# Design review: a minibinder for a bacterial leucine rich repeat variant

The target is a bacterial leucine rich repeat variant, possibly one domain of a larger protein. Its site is mostly helical, with exposed aromatic side chains set among charged ones.

Target sequence: MITSAEEFVRLRTSKNPEEYFRAAWDDAPLDVWHEVIQNYPDMSFWVAQNKSVPVEILCILASHPEEEVRSMVASKNKLPEELQLKLASDPEFFVRQRIAYNKKATFKALQIISQDKDDELRAHVLKRISEGRYF

Starting binder, 70 residues: MSEEEKREKELFDLKDELTEQVAEAELPPFPILKLIKEGKFDVEKYKEILAKNPNPHSEKIIELVKKLAQ

Computed backbone of the complex, before any changes:
Amino acid sequence: MITSAEEFVRLRTSKNPEEYFRAAWDDAPLDVWHEVIQNYPDMSFWVAQNKSVPVEILCILASHPEEEVRSMVASKNKLPEELQLKLASDPEFFVRQRIAYNKKATFKALQIISQDKDDELRAHVLKRISEGRYF
Amino acid sequence: MSEEEKREKELFDLKDELTEQVAEAELPPFPILKLIKEGKFDVEKYKEILAKNPNPHSEKIIELVKKLAQ
């Protein structure tokens, strides 16, 4: 378990694969995640990428100003439907694309993208819906 | 189906598979397909992104980008 924001930053920026693997997989207390986001904002992408990050933190990062961070949130398998619907309407293409390709995407989230302005996203989602590949 | 239609379907399927692999790997967004289309895609620079984001899909992703860049 990661026990401080400084520990997370050290592990994530290490050249040792075992250490940056821990940053990608280890859990941390909720207040540690909040401290990383507040004091190390350049790490927000890596917080979203962490496999153990709680949904409460994903909810905060779903409104992050950088599309890279929001697209990582959109990729998460544990993303609740409410956040899927929000990100399916995101102004940035890559965020909507990550919902369209999220293996846990719900029918409602895919319906939003079935009306997307991007032809290739619409085609992908319409095919996925026709094949029954949704939750 | 004409040969042109078969080629277009194959390209669509390759692009779709690449996009699925990148999303599954939880990689940062990167304009791979746009750069390939413009002849500006640099595989060695993209391998740096893959090295910073270790995942089991990296070899398949490289295979797919090479097919698309032909």

In the starting complex, binder helix 1 lies against target Q97, Y101 and H124. The central loop that follows crosses target F45, E68, M72 and F94 before entering helix 2, and a loop after helix 3 reaches target W46 and Q49. All structures and binding calls here are predicted, not measured.

Each step is compared with the baseline, the best design up to that point. Target residues are always labelled as such, and all others belong to the binder.

## Helix 1 and the central loop

T19W/V22W/P29M — predicted call: far worse. In the baseline, T19 rests on target Q97 and Y101, V22 grazes target R98, and P29 sits against target E68, S71 and F94. The variant cannot be placed reliably on the target. Crowding by the larger side chains is plausible, but no single substitution can be blamed.

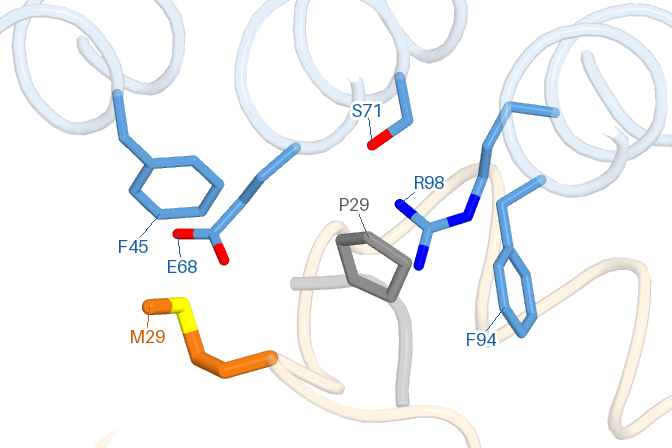
P29M near target E68, S71 and F94, with the old side chain gray, the new one orange and target residues blue. Throughout, dashed lines are the polar contacts of just the one model drawn; the discussion ignores those that don't recur across predictions.

The predicted effect of P28R on binding is strongly detrimental. P28 lies against target F45, and with arginine there the binder has no dependable placement. Proline restricts the backbone, so this version of the loop may rely on it for shape.

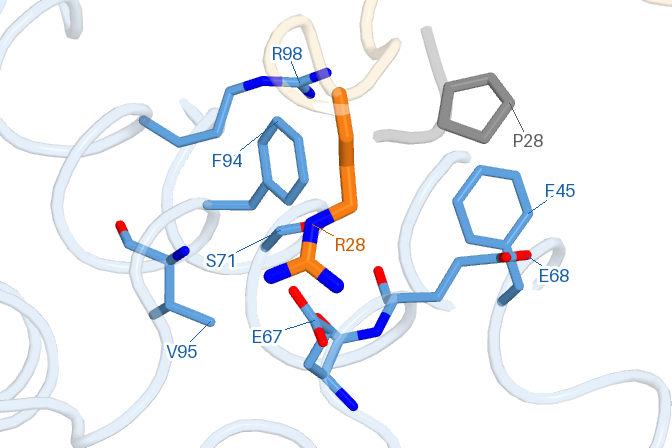
P28R laid onto the baseline pose, near target F45, E67 and E68.

Consider T19I. Relative to the baseline, predicted affinity is essentially unchanged. Isoleucine keeps threonine's contacts with target Q97 and Y101, but the binder shifts. On helix 1, F12 reaches target A123, D13 pairs with target K127 and K15 with target E120. Meanwhile L27 loses its backbone hydrogen bond to target R98, and P29 leaves target S71 and F94. The gains and losses appear to cancel, and the substitution is not kept.

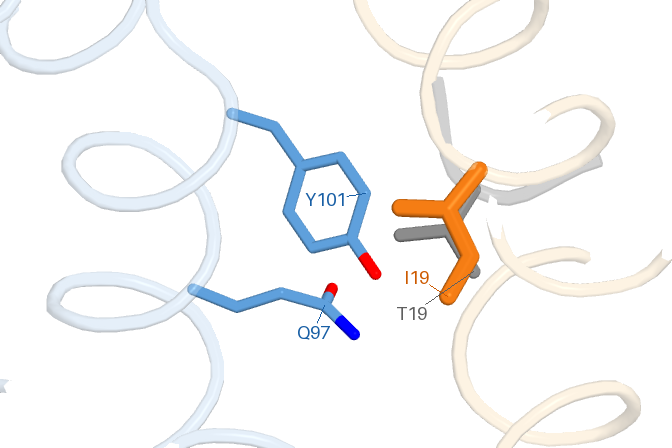
T19I beside target Q97 and Y101.

L27D — predicted call: worse. L27 hydrogen bonds to target R98 through its backbone, while the aspartate variant has no trustworthy bound position. Aspartate could make the same backbone bond, so the contacts do not explain the decline.

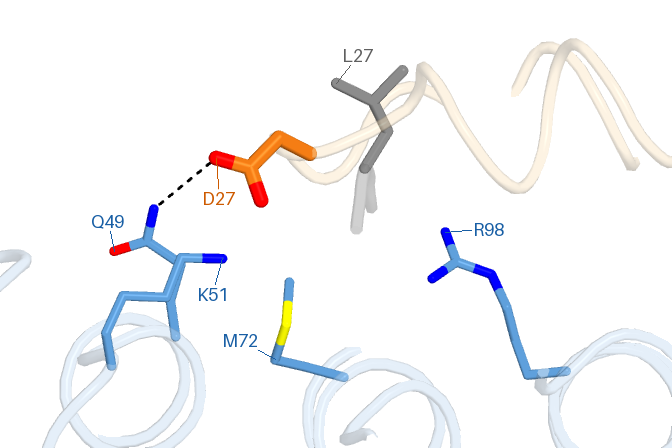
L27D near target Q49, K51, M72 and R98.

## The loops and their flanking helices

The modelled effect of N53V on binding is detrimental. In the loop after helix 3, N53 touches target W46 and hydrogen bonds to target Q49. Valine preserves the tryptophan contact but has no polar side-chain group, so the missing hydrogen bond is the likely cost.

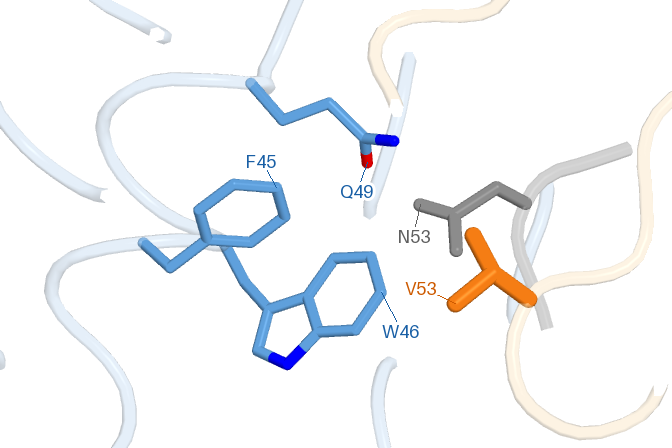
N53V beside target F45, W46 and Q49.

Consider T19W/E20W/E26W/P29Y. Predicted affinity falls below the baseline. T19 and E20 originally lie against target Y101, E26 forms salt bridges with target K51 and K76, and P29 meets target F94. The variant's placement is uncertain. These aromatics add bulk and remove charge pairing, either of which could hurt.

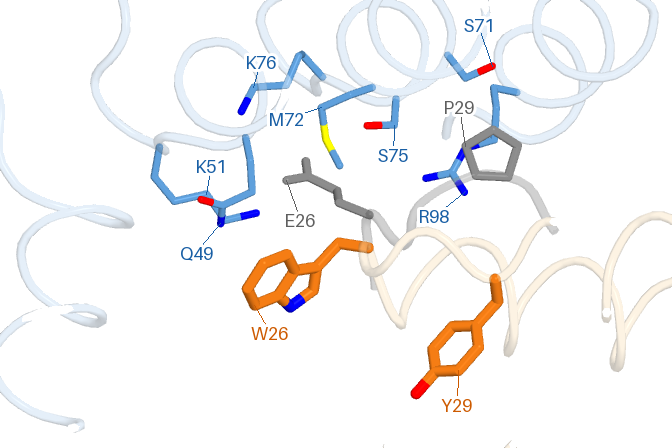
E26W/P29Y near target K51, S71, M72 and K76.

T19R/P31V/P54N — predicted call: far worse. A long, positive side chain replaces T19 beside target Y101. Also gone are P31, which brushes target F94 from helix 2, and P54, which rests on target Y20. No convincing complex emerges, so the added charge cannot be separated from the loss of proline rigidity.

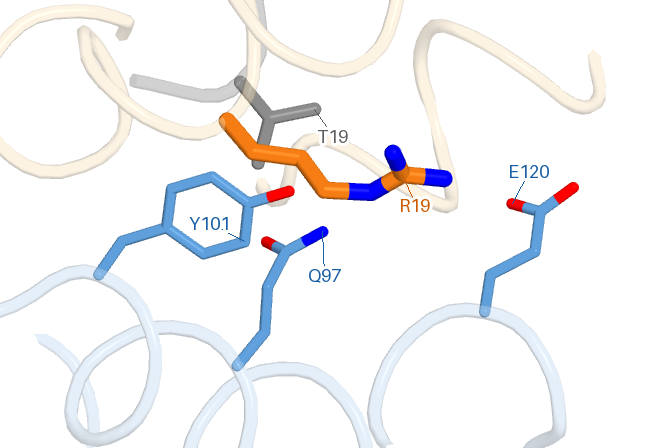
T19R laid onto the baseline pose, near target Q97, Y101 and E120.

The computed effect of P29G on binding is detrimental. Glycine removes the ring that meets target E68, S71 and F94, and the binder no longer settles clearly on the site. Lost packing and a more flexible loop are both reasonable explanations. The starting design remains the baseline.

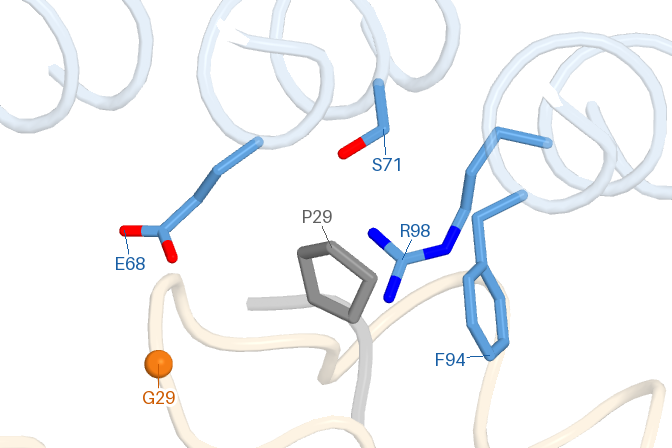
P29G laid onto the baseline pose, near target E68, S71 and F94.

Consider T19I/L27D/P29L/K45V. Predicted affinity is raised, and this becomes the baseline. I19 rests on target Y101 and D27 on target Q49, while neither L29 nor V45, on helix 3, holds a consistent contact. The binder shifts, bringing F12 to target A123, D13 to target K127 and K15 to target E120, as with T19I alone. E26 loses its contacts with target M72 and K76, and P28 leaves target F45.

Alone, T19I is neutral and L27D harmful. The gain may therefore come from a loop that now accommodates the shifted helix, though no one substitution can take the credit.

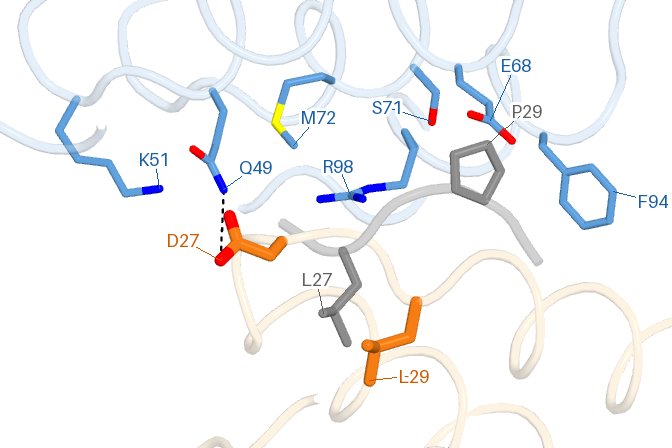
L27D/P29L near target Q49, E68, F94 and R98.

P28R — predicted call: better, and it is carried forward. The proline in this baseline has no stable partner, whereas arginine lies along target F45 and W46 and forms a salt bridge with target E68. Its long chain and flat, positive tip suit aromatic rings bordered by acid. Elsewhere, A23 gains contact with target R98, and E20 loses a salt bridge to target R133. The same substitution is strongly detrimental in the starting design, which suggests that it needs the altered loop or shifted pose.

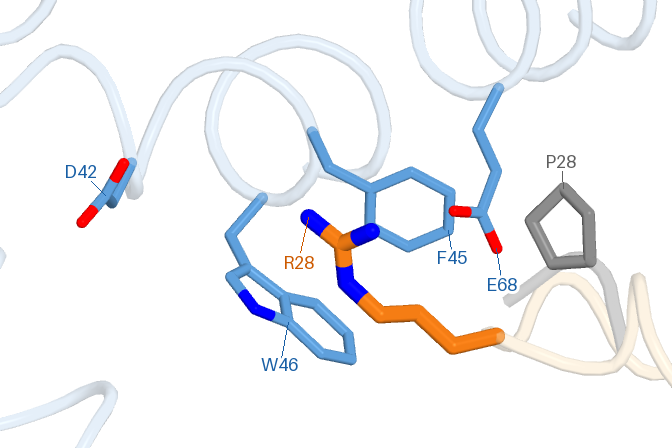
P28R near target D42, F45, W46 and E68, with the old binder laid onto the new pose.

## Helix 2 and the neighboring contacts

The predicted effect of A23L/E26G/R28T/F30R on binding is detrimental. L23 adds target Y101 to alanine's contact with target R98, and D27 gains target F45 and M72. On helix 2, R30 gives up the phenylalanine's contacts with target S71 and F94 but forms salt bridges with target E67 and E68. However, G26 and T28 fall out of contact, and I19 leaves target Q97. The new interactions apparently cannot repay the losses, which include E26 pairing with target K51 and everything R28 supplies.

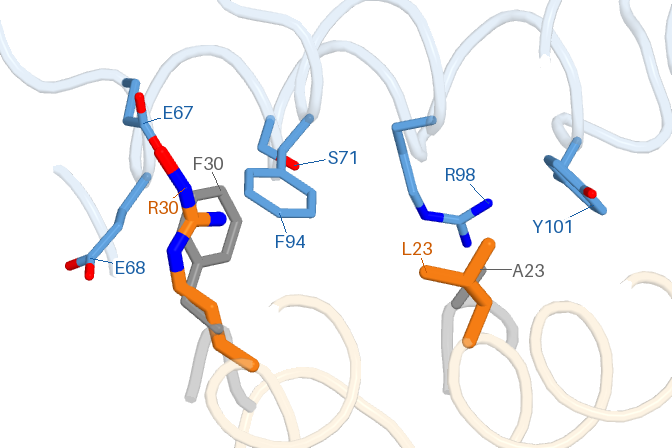
A23L/F30R near target E67, E68, F94, R98 and Y101.

Consider F12R/I19A/E26G/K37A. Expected affinity drops far below the baseline. The substitutions affect contacts across the site: F12 with target A123, I19 with target Q97 and Y101, and E26 with target K51 and M72. They also remove K37, which lays its chain over target F93 and F94 and pairs its charge with target D118. The variant has no reliable pose, possibly because so much support goes at once.

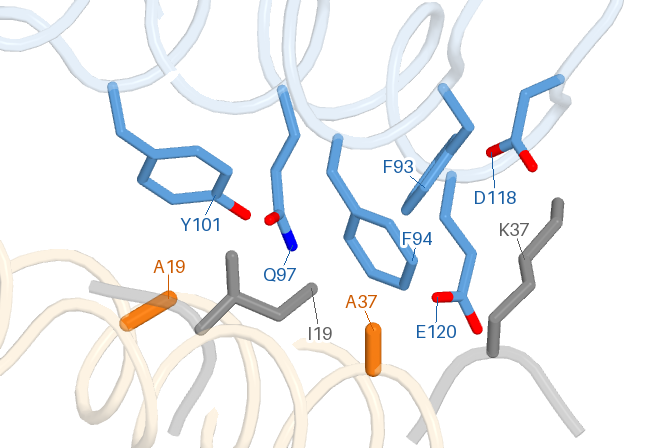
I19A/K37A near target F93, F94, Q97, Y101 and D118.

R28H/F30N/K37V — predicted call: far worse. R28, F30 and K37 each touch both aromatic and acidic target residues, and with their replacements the binder's position is unresolved. Histidine is shorter than arginine and mostly neutral, and valine cannot form a salt bridge, so lost reach and charge probably contribute.

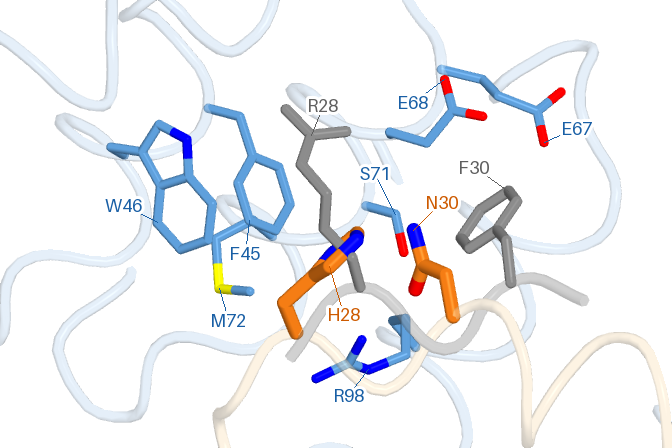
R28H/F30N near target F45, W46, E67 and E68.

The modelled effect of I19T/A23L/D27G/K37Q on binding is detrimental. Q37 retains target F93 but loses target F94 and the salt bridge to target D118. T19 keeps target Y101 without target Q97, and G27, like the aspartate, only skims the surface. L23 reaches target R98 and Y101, and R28 gains a salt bridge with target E66. Losing the lysine is a plausible cause, although glycine may also loosen the loop.

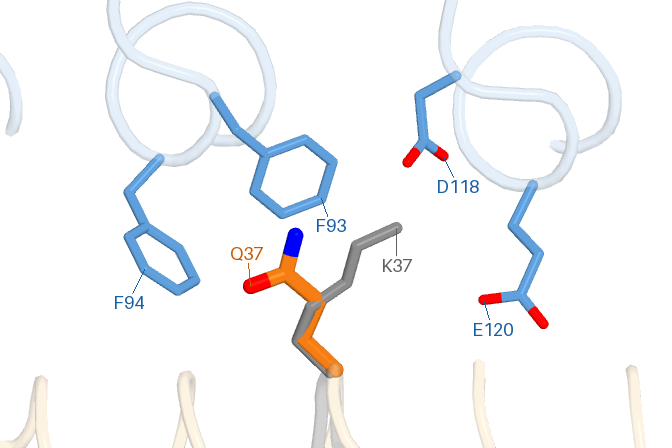
K37Q beside target F93, F94, D118 and E120.

Consider F30G. Predicted affinity is about level with the baseline, which keeps F30. Glycine abandons the ring's contacts with target E67, E68, S71 and F94, while A23 leaves target R98 and K34 leaves target F94. The contacts do not explain why this costs so little, and it shows that a well-packed residue can be dispensable.

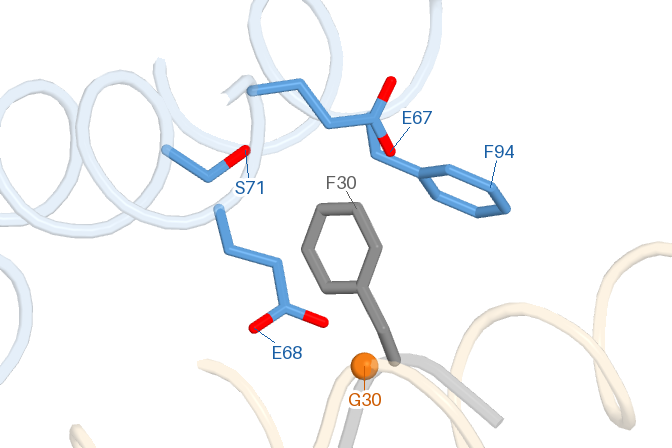
F30G beside target E67, E68, S71 and F94.

## The helix 1 face along target Y101

D16K/E20W/E24D/R28N — predicted call: far worse. In the baseline, D16 hydrogen bonds to target Y101 and H124, E20 leans on target Y101, and E24 pairs with target K103. The variant yields no credible complex. Reversing the charge at 16, enlarging 20, shortening 24 and removing the arginine at 28 could each contribute.

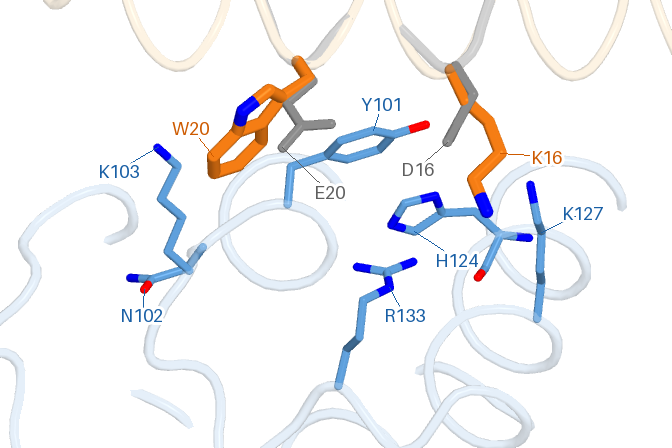
D16K/E20W laid onto the baseline pose, near target Y101, K103, H124 and K127.

The predicted effect of L11R/A23L/V45K on binding is favorable, and all three substitutions are kept. Where alanine touches only target R98, L23 lies against target R98 and Y101 and makes a backbone hydrogen bond to that arginine. R28 adds a salt bridge with target E66 and packing against target E68, while I19 leaves target Q97.

Positions 11 and 45 make no lasting target contact before or after, so leucine is the most visible explanation. It is never tested alone, however, and it also appears in two unfavorable combinations. The added positive charges may help indirectly.

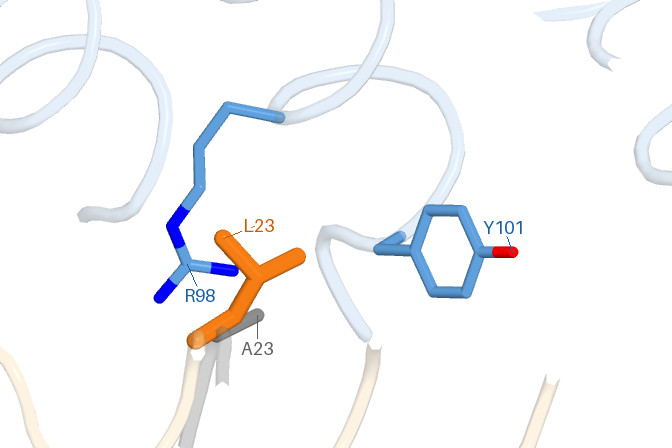
A23L beside target R98 and Y101.

## The whole interface

The best design carries L11R/T19I/A23L/L27D/P28R/P29L, with position 45 restored to lysine. It is predicted to bind far better than the start, and its interface is modelled with confidence.

Final sequence: MSEEEKREKERFDLKDELIEQVLEAEDRLFPILKLIKEGKFDVEKYKEILAKNPNPHSEKIIELVKKLAQ

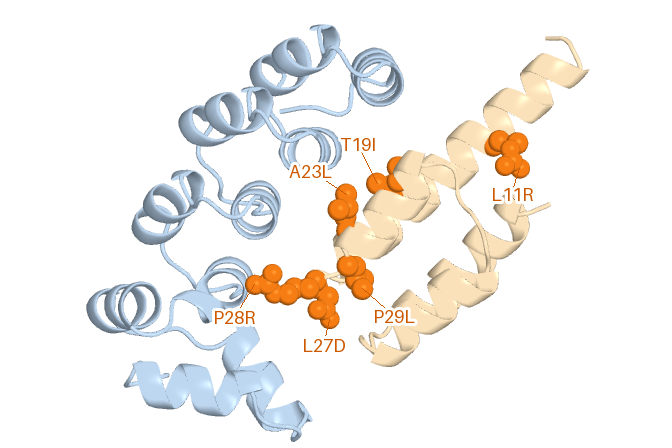
The final complex, with the target pale blue, the binder pale orange and side chains that differ from the start as orange spheres.

Along helix 1, the predictions favor designs that surround target Y101 with aliphatic side chains at 19 and 23 and a hydrogen-bonding aspartate at 16. Complementary charges flank this patch, with K15 facing target E120, E24 facing target K103 and, in the loop, E26 facing target K51.

The clearest single gain is arginine at 28, spanning target F45 and the acidic target residues E66 and E68, but it appears only after the combination containing T19I, L27D and P29L. Lysine at 37 similarly links target F93 and F94 to target D118 and E120. Every variant replacing it fares worse, though always with other substitutions present. Asparagine is preferred to valine at 53 in the starting pose, while the ring at 30 appears optional.

The predictions disfavor combinations that put tryptophan on the contact face of helix 1 or strip away charged contacts, and they disfavor glycine at 29 in the starting loop. Loop preferences depend on the surrounding design, so a rejected loop substitution deserves another look once the pose has moved.